# Nanobody replacements against a Vagococcus protein

The target is a probable type II DNA modification enzyme from Vagococcus, possibly a single domain of it.

Target sequence: MMTKILENEWAYQKYFVMAHSQKEYLYIRQLFSTTNENLEEEFKEAILHAEQTPPTKGSLTNAYQHVWGYFKKCATSEEKEKFQALLNSLPLDEEDIRSFCQNLSIKYDKKYLLQSRILFPK

Starting nanobody, numbered sequentially along the chain: EVQLVESGGGLVQPGGSLRLSCTASGMGSGFKIMGWYRQAPGNQRELAATISLTGRTFYADSVKGRFTISRDKNTVYLQMNSLKPEDTAVYYCHLFNSPPGEEDYDYWGQGTQVTVSS

All structures and binding changes described here are computed predictions, not experimental observations.

## Thr54Leu

The binder's Thr54, in CDR2, only grazes the target's helical residues Ile5, Asn8 and Glu9. Does replacing it with leucine damage the interface?

No, predicted binding holds about level. Leucine rests more fully against Ile5 and Glu9, but the added contact brings no clear gain, so the starting design remains the current lead.

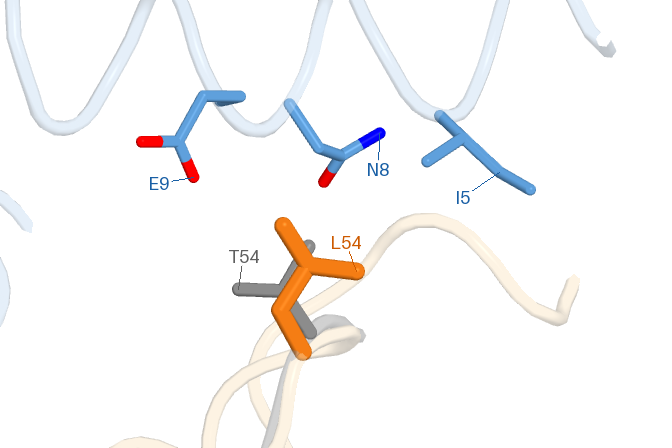
Thr54Leu beside the target's Ile5, Asn8 and Glu9, with the old side chain gray, the new one orange and target residues blue. The close-ups each come from a single predicted structure, whose polar contacts are dashed; the text counts only contacts that most of the models share.

## Phe58His

Also in CDR2, the binder's Phe58 lies against a hydrophobic patch formed by the target's Ile106, Leu114 and Phe120. After Phe58His, does binding go down?

Yes, predicted binding drops sharply, and the candidate cannot be placed reliably on the target. Histidine keeps a ring, but a smaller, more polar one that probably suits these oily neighbours poorly. Phe58 stays.

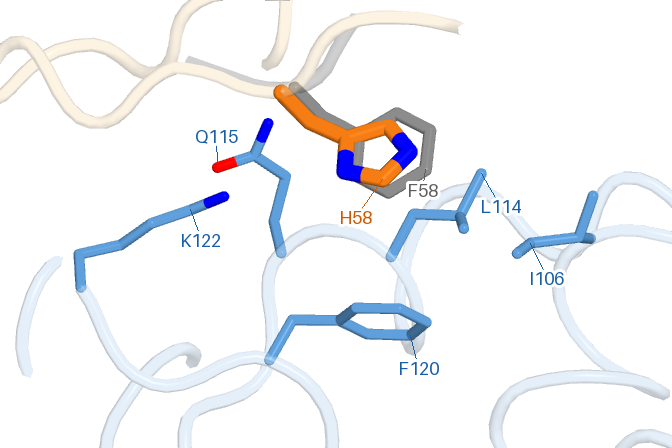
Phe58His with the target's Ile106, Leu114, Gln115, Phe120 and Lys122.

## Leu53Asn

The binder's CDR2 residue Leu53 leans on the target helix bearing Lys4, Ile5 and Asn8. How does asparagine here affect recognition of the target?

Recognition is predicted to suffer badly, with no dependable binding arrangement. Asparagine is close to leucine in shape but polar, which suggests that nonpolar contact with this helix matters. The current lead keeps Leu53.

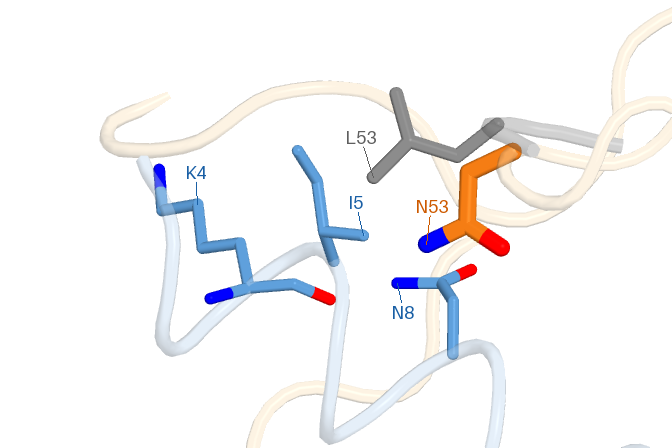
Leu53Asn overlaid on the earlier design's pose, near the target's Lys4, Ile5 and Asn8.

## Ile33Val

In CDR1, the binder's Ile33 touches the target's Gln115. What is the likely effect of shortening it to valine?

A gain in binding is predicted, and this candidate becomes the current lead. Valine still touches Gln115, so the contacts do not explain the improvement. Perhaps having one carbon fewer lets the surfaces settle together more easily.

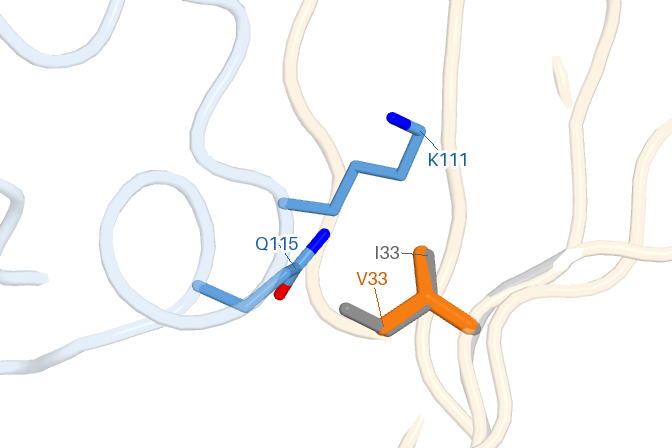
Ile33Val with the target's Lys111 and Gln115.

## Thr57Tyr

The binder's Thr57, in CDR2, forms a hydrogen bond through its backbone to Lys122 at the end of the target chain. Does Thr57Tyr sacrifice binding strength?

Yes, much of the predicted strength is lost. The hydrogen bond disappears, and tyrosine merely brushes Gln115 and Lys122. Trading a compact, branched side chain for a large ring may shift the backbone out of position. Thr57 is retained.

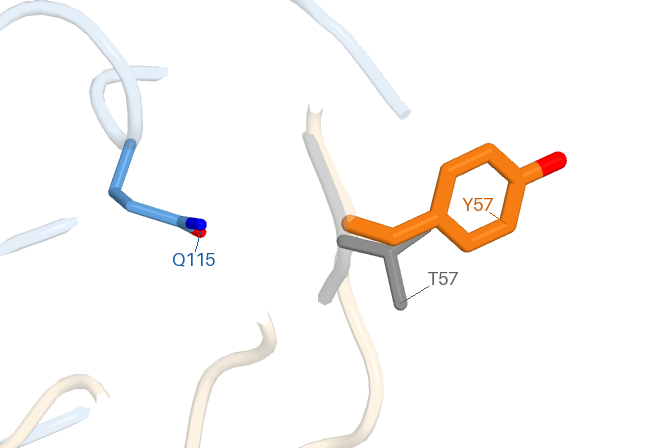
Thr57Tyr near the target's Gln115.

## Phe96Trp

The binder's Phe96, in CDR3, sits against Lys111 and Tyr112 on a target helix. Could tryptophan give a tighter hold?

No, the predicted hold is far looser, and the binder's placement becomes uncertain. Tryptophan is still aromatic, but its fused rings are probably too bulky for the space. Phe96 stays.

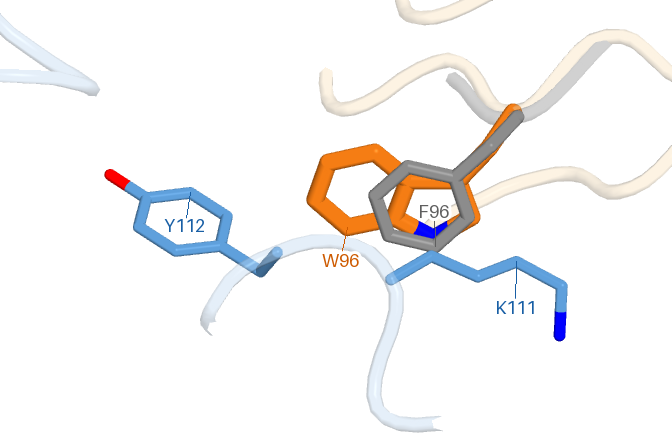
Phe96Trp overlaid on the earlier design's pose, with the target's Lys111 and Tyr112.

## Leu53Lys

In the current lead, the binder's Leu53 contacts the target's Lys4 and Asn8. Would lysine in its place harm the interface?

Yes, binding is expected to suffer severely, and no trustworthy complex emerges. The replacement removes a branched nonpolar group and brings positive charge near Lys4, either of which could be costly. It is not carried forward.

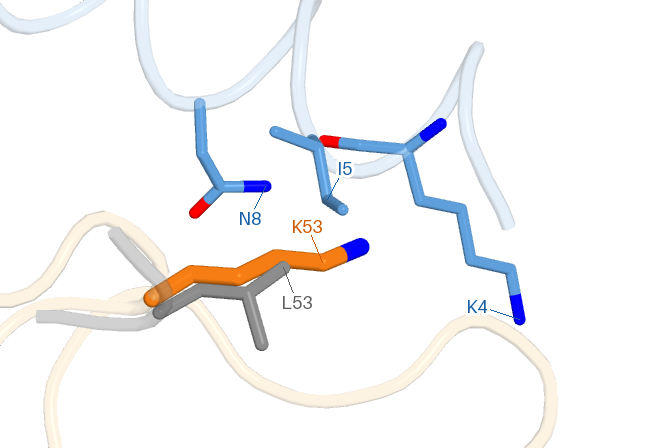
Leu53Lys overlaid on the earlier design's pose, near the target's Lys4, Ile5 and Asn8.

## Arg56Tyr

The binder's CDR2 residue Arg56 forms a salt bridge with the target's Glu9, lies against Tyr12 and Lys122, and hydrogen-bonds through its backbone to Gln115. Does binding fall with tyrosine here?

Yes, it falls steeply in the prediction, leaving the pose unresolved. Tyrosine's long, rigid side chain may be unable to fit among these neighbours while offering Glu9 a well-aimed polar partner. The current lead is unchanged.

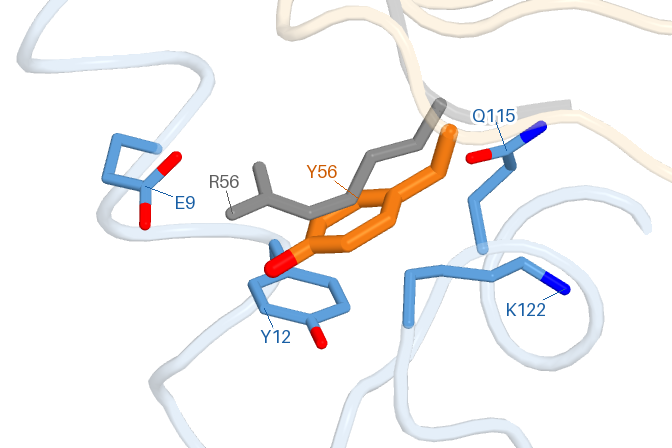
Arg56Tyr overlaid on the earlier design's pose, with the target's Glu9, Tyr12, Gln115 and Lys122.

## Phe58Val

The binder's Phe58 spans the target's Ile106, Leu114 and Phe120. What does valine at this position do to recognition?

Predicted recognition is much poorer. Valine makes only glancing contact with Leu114 and Gln115, and the hydrogen bond from the binder's Thr50 to Gln115 is also lost. Being hydrophobic is apparently not enough without the reach to cover the patch. Phe58 is kept.

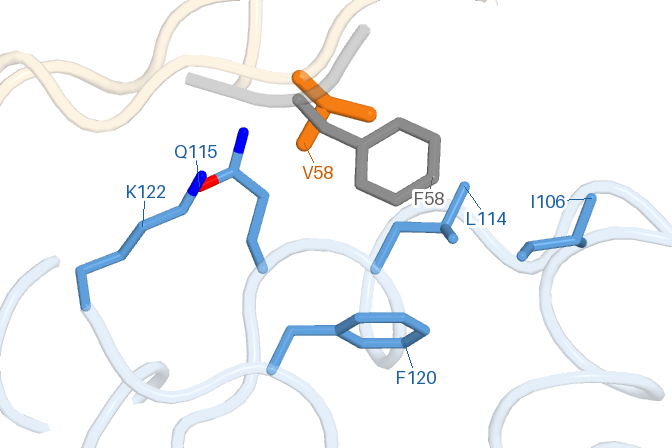
Phe58Val with the target's Ile106, Leu114, Gln115, Phe120 and Lys122.

## Arg56His

The binder's Arg56 pairs its charge with the target's Glu9, touches Tyr12 and Lys122, and bonds through its backbone to Gln115. What is the likely effect of histidine here?

Binding is predicted to improve, making this candidate the current lead. Histidine hydrogen-bonds to Glu9, rests against Glu9 and Tyr12, and keeps the backbone bond to Gln115. Nearby, the binder's Thr54 now contacts Ile5 and hydrogen-bonds to Glu9.

The salt bridge is therefore dispensable in the model. A compact polar ring may satisfy Glu9 and let the loop draw closer, where the longer tyrosine could not.

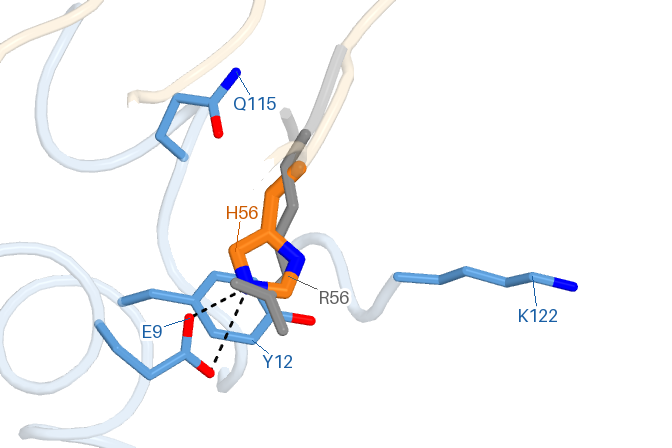
Arg56His with the target's Glu9, Tyr12, Gln115 and Lys122.

## Ser98Arg

In CDR3, the binder's Ser98 touches the target's Tyr112. Does Ser98Arg cost binding strength?

No, predicted strength is roughly preserved. Arginine keeps the Tyr112 contact and reaches the target's Tyr70, lying against it and forming a hydrogen bond. The cost of pinning down a long, flexible side chain may offset these additions. The current lead keeps serine.

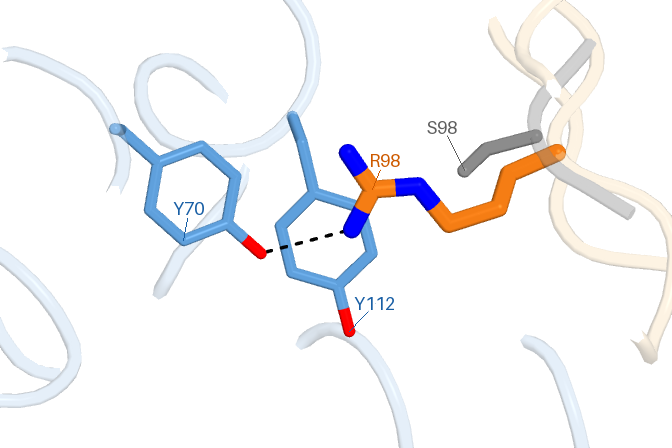
Ser98Arg with the target's Tyr70 and Tyr112.

## Phe96Leu

The ring of the binder's Phe96 meets the target's Lys111 and Tyr112. Could leucine tighten the hold?

No, the modelled hold loosens greatly, and no convincing pose is found. Leucine is hydrophobic but lacks a flat face to lay against the lysine chain and tyrosine ring. Taken with the tryptophan result, this suggests that both shape and size matter. Phe96 remains.

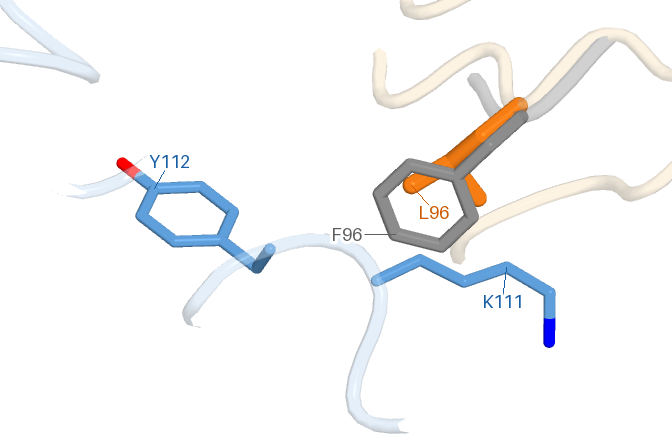
Phe96Leu overlaid on the earlier design's pose, with the target's Lys111 and Tyr112.

## Leu53Arg

The binder's Leu53 now rests mainly on the target's Asn8. Is arginine here damaging to the interface?

Yes, predicted binding suffers heavily, and the complex has no reliable geometry. Arginine shares lysine's charge, but neutral asparagine also fares badly, so the common cause is more likely the loss of leucine's compact nonpolar surface. Leu53 stays.

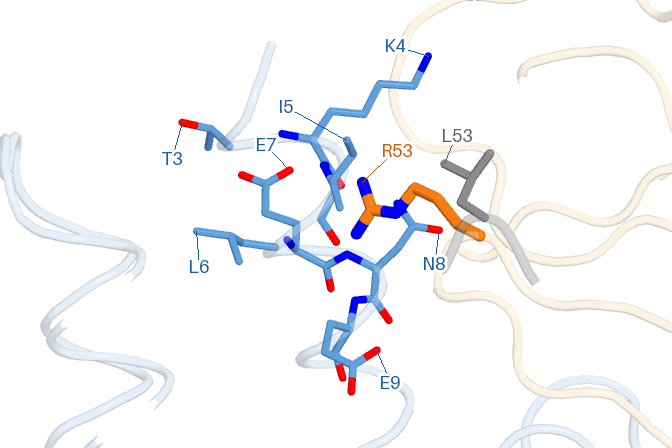
Leu53Arg overlaid on the earlier design's pose, along the target's Thr3 to Glu9, including Lys4, Ile5 and Asn8.

## Phe58Gly

Glycine would remove the side chain with which the binder's Phe58 contacts the target's Ile106, Leu114 and Phe120. Does binding go down?

Yes, the prediction shows a large fall, with the binder's position left in doubt. Nothing remains at this position to cover the patch, and glycine may also loosen the backbone. The replacement is set aside.

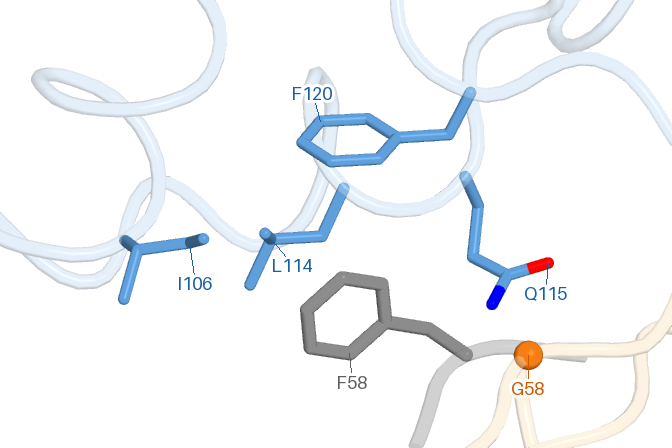
Phe58Gly with the target's Ile106, Leu114, Gln115 and Phe120.

## Phe96Tyr

Tyrosine adds a hydroxyl to the binder's Phe96, whose ring adjoins the target's Lys111 and Tyr112. How does this affect recognition?

Predicted recognition looks essentially the same. Tyrosine keeps both contacts, supporting the idea that this site suits a single six-membered aromatic ring. The hydroxyl brings no evident benefit, and the current lead retains phenylalanine.

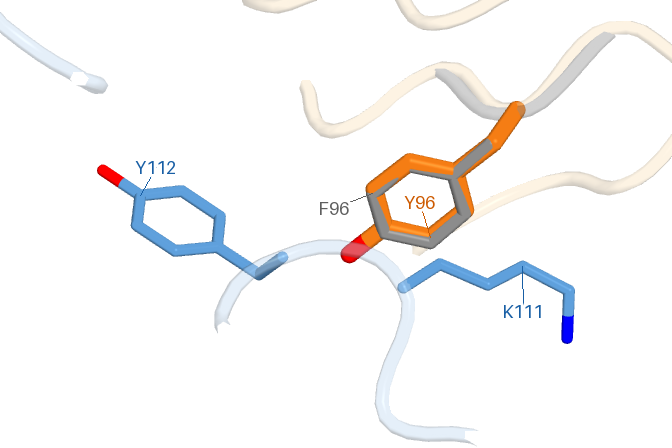
Phe96Tyr with the target's Lys111 and Tyr112.

## Phe58Tyr

The same hydroxyl can be added to the binder's Phe58, which faces the target's Ile106, Leu114 and Phe120. What is the likely effect?

A loss in binding is predicted, though a milder one than for the other replacements here. Tyrosine still meets Leu114 and Phe120 but loses Ile106. Its ring probably does part of the job, while its polar tip is a poor match for the patch. Phe58 stays.

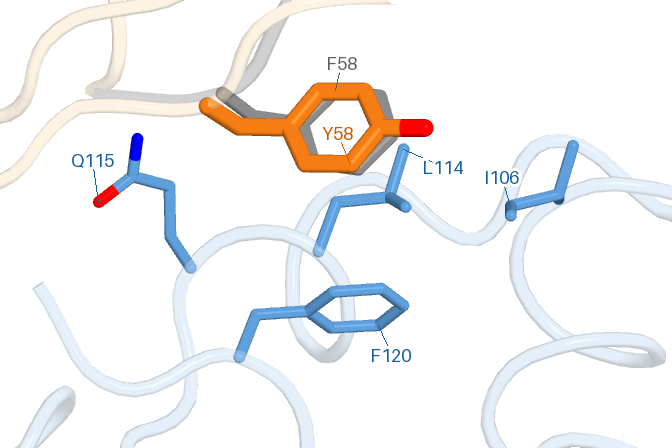
Phe58Tyr with the target's Ile106, Leu114, Gln115 and Phe120.

## Gly30Ile

The binder's Gly30, in CDR1, makes a backbone hydrogen bond to the target's Asn8. Does isoleucine here sacrifice strength?

Yes, predicted strength drops greatly, and the candidate finds no well-defined position on the target. Glycine permits close approach and unusual backbone angles, and a bulky, branched residue may prevent either. Gly30 is kept.

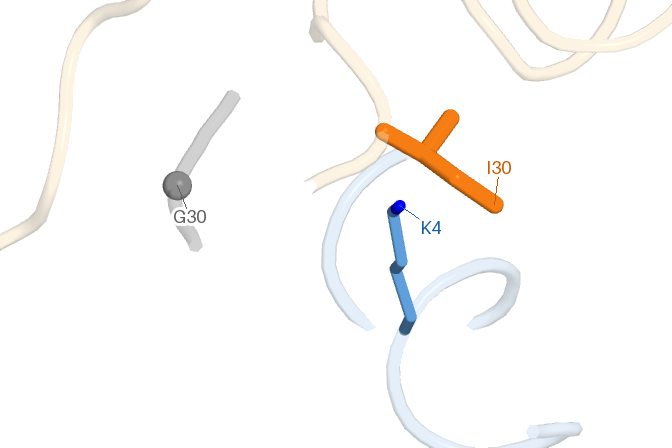
Gly30Ile overlaid on the earlier design's pose, near the target's Lys4.

## Lys32Asn

The binder's Lys32, also in CDR1, hydrogen-bonds through its backbone to the target's Asn8. Could asparagine give a tighter hold?

Yes, the predicted hold is tighter, and this candidate becomes the current lead. The backbone bond survives, so the direct contacts do not account for the gain. In the starting design Lys32 lies near the target's Lys4, and removing its charge may ease repulsion, although that close approach is already absent just before this replacement.

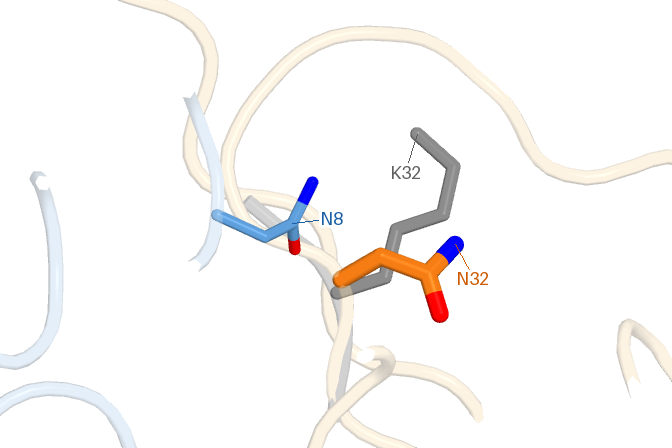
Lys32Asn with the target's Asn8.

## What this target wants from a binder

The best design carries Ile33Val, Arg56His and Lys32Asn. It is predicted to bind far better than the starting nanobody, and its interface is modelled with confidence.

Final sequence: EVQLVESGGGLVQPGGSLRLSCTASGMGSGFNVMGWYRQAPGNQRELAATISLTGHTFYADSVKGRFTISRDKNTVYLQMNSLKPEDTAVYYCHLFNSPPGEEDYDYWGQGTQVTVSS

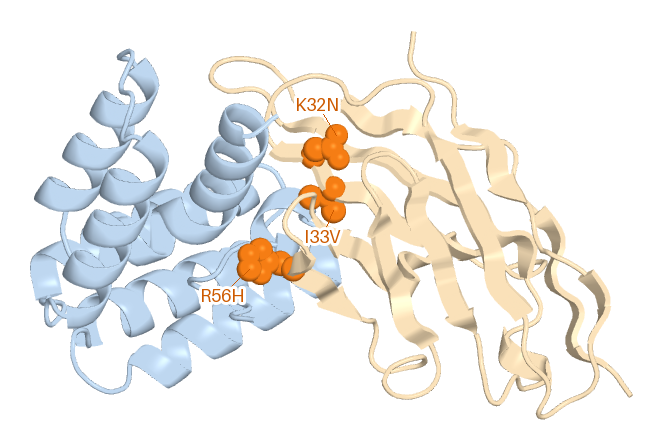
The whole final complex, with the target pale blue, the binder pale orange and the side chains that differ from the start as orange spheres.

The predictions favor keeping the binder's Leu53, Phe58 and Phe96 as anchors. Position 58 does best with phenylalanine against the target's Ile106, Leu114 and Phe120, and smaller or more polar residues all fare worse. Position 96 takes phenylalanine or tyrosine against the target's Lys111 and Tyr112, whereas leucine and tryptophan are strongly disfavored. Position 53 prefers nonpolar leucine beside the target's Lys4 and Asn8 to any polar or positively charged residue tried.

Around these anchors, the predicted gains come from shorter side chains: valine at binder position 33 against the target's Gln115, neutral asparagine at 32 with its backbone bonded to Asn8, and histidine at 56, which joins the binder's Thr54 in hydrogen-bonding to Glu9.

The final model also includes contacts that no replacement tests. The binder's Phe31 lies against the target's Asn8, Ala11, Tyr112 and Gln115. Its Tyr37 and Thr50 hydrogen-bond to the target's Asp109 and Gln115 respectively, while its His94 touches the target's Lys111 and its Asp106 forms a salt bridge with that lysine.

The predictions argue against isoleucine at binder position 30 and tyrosine at 56 or 57, where bulk or rigidity probably disturbs the fit. Larger side chains at 54 and 98 add contact without improving predicted binding, so a close fit appears to count for more than extra reach.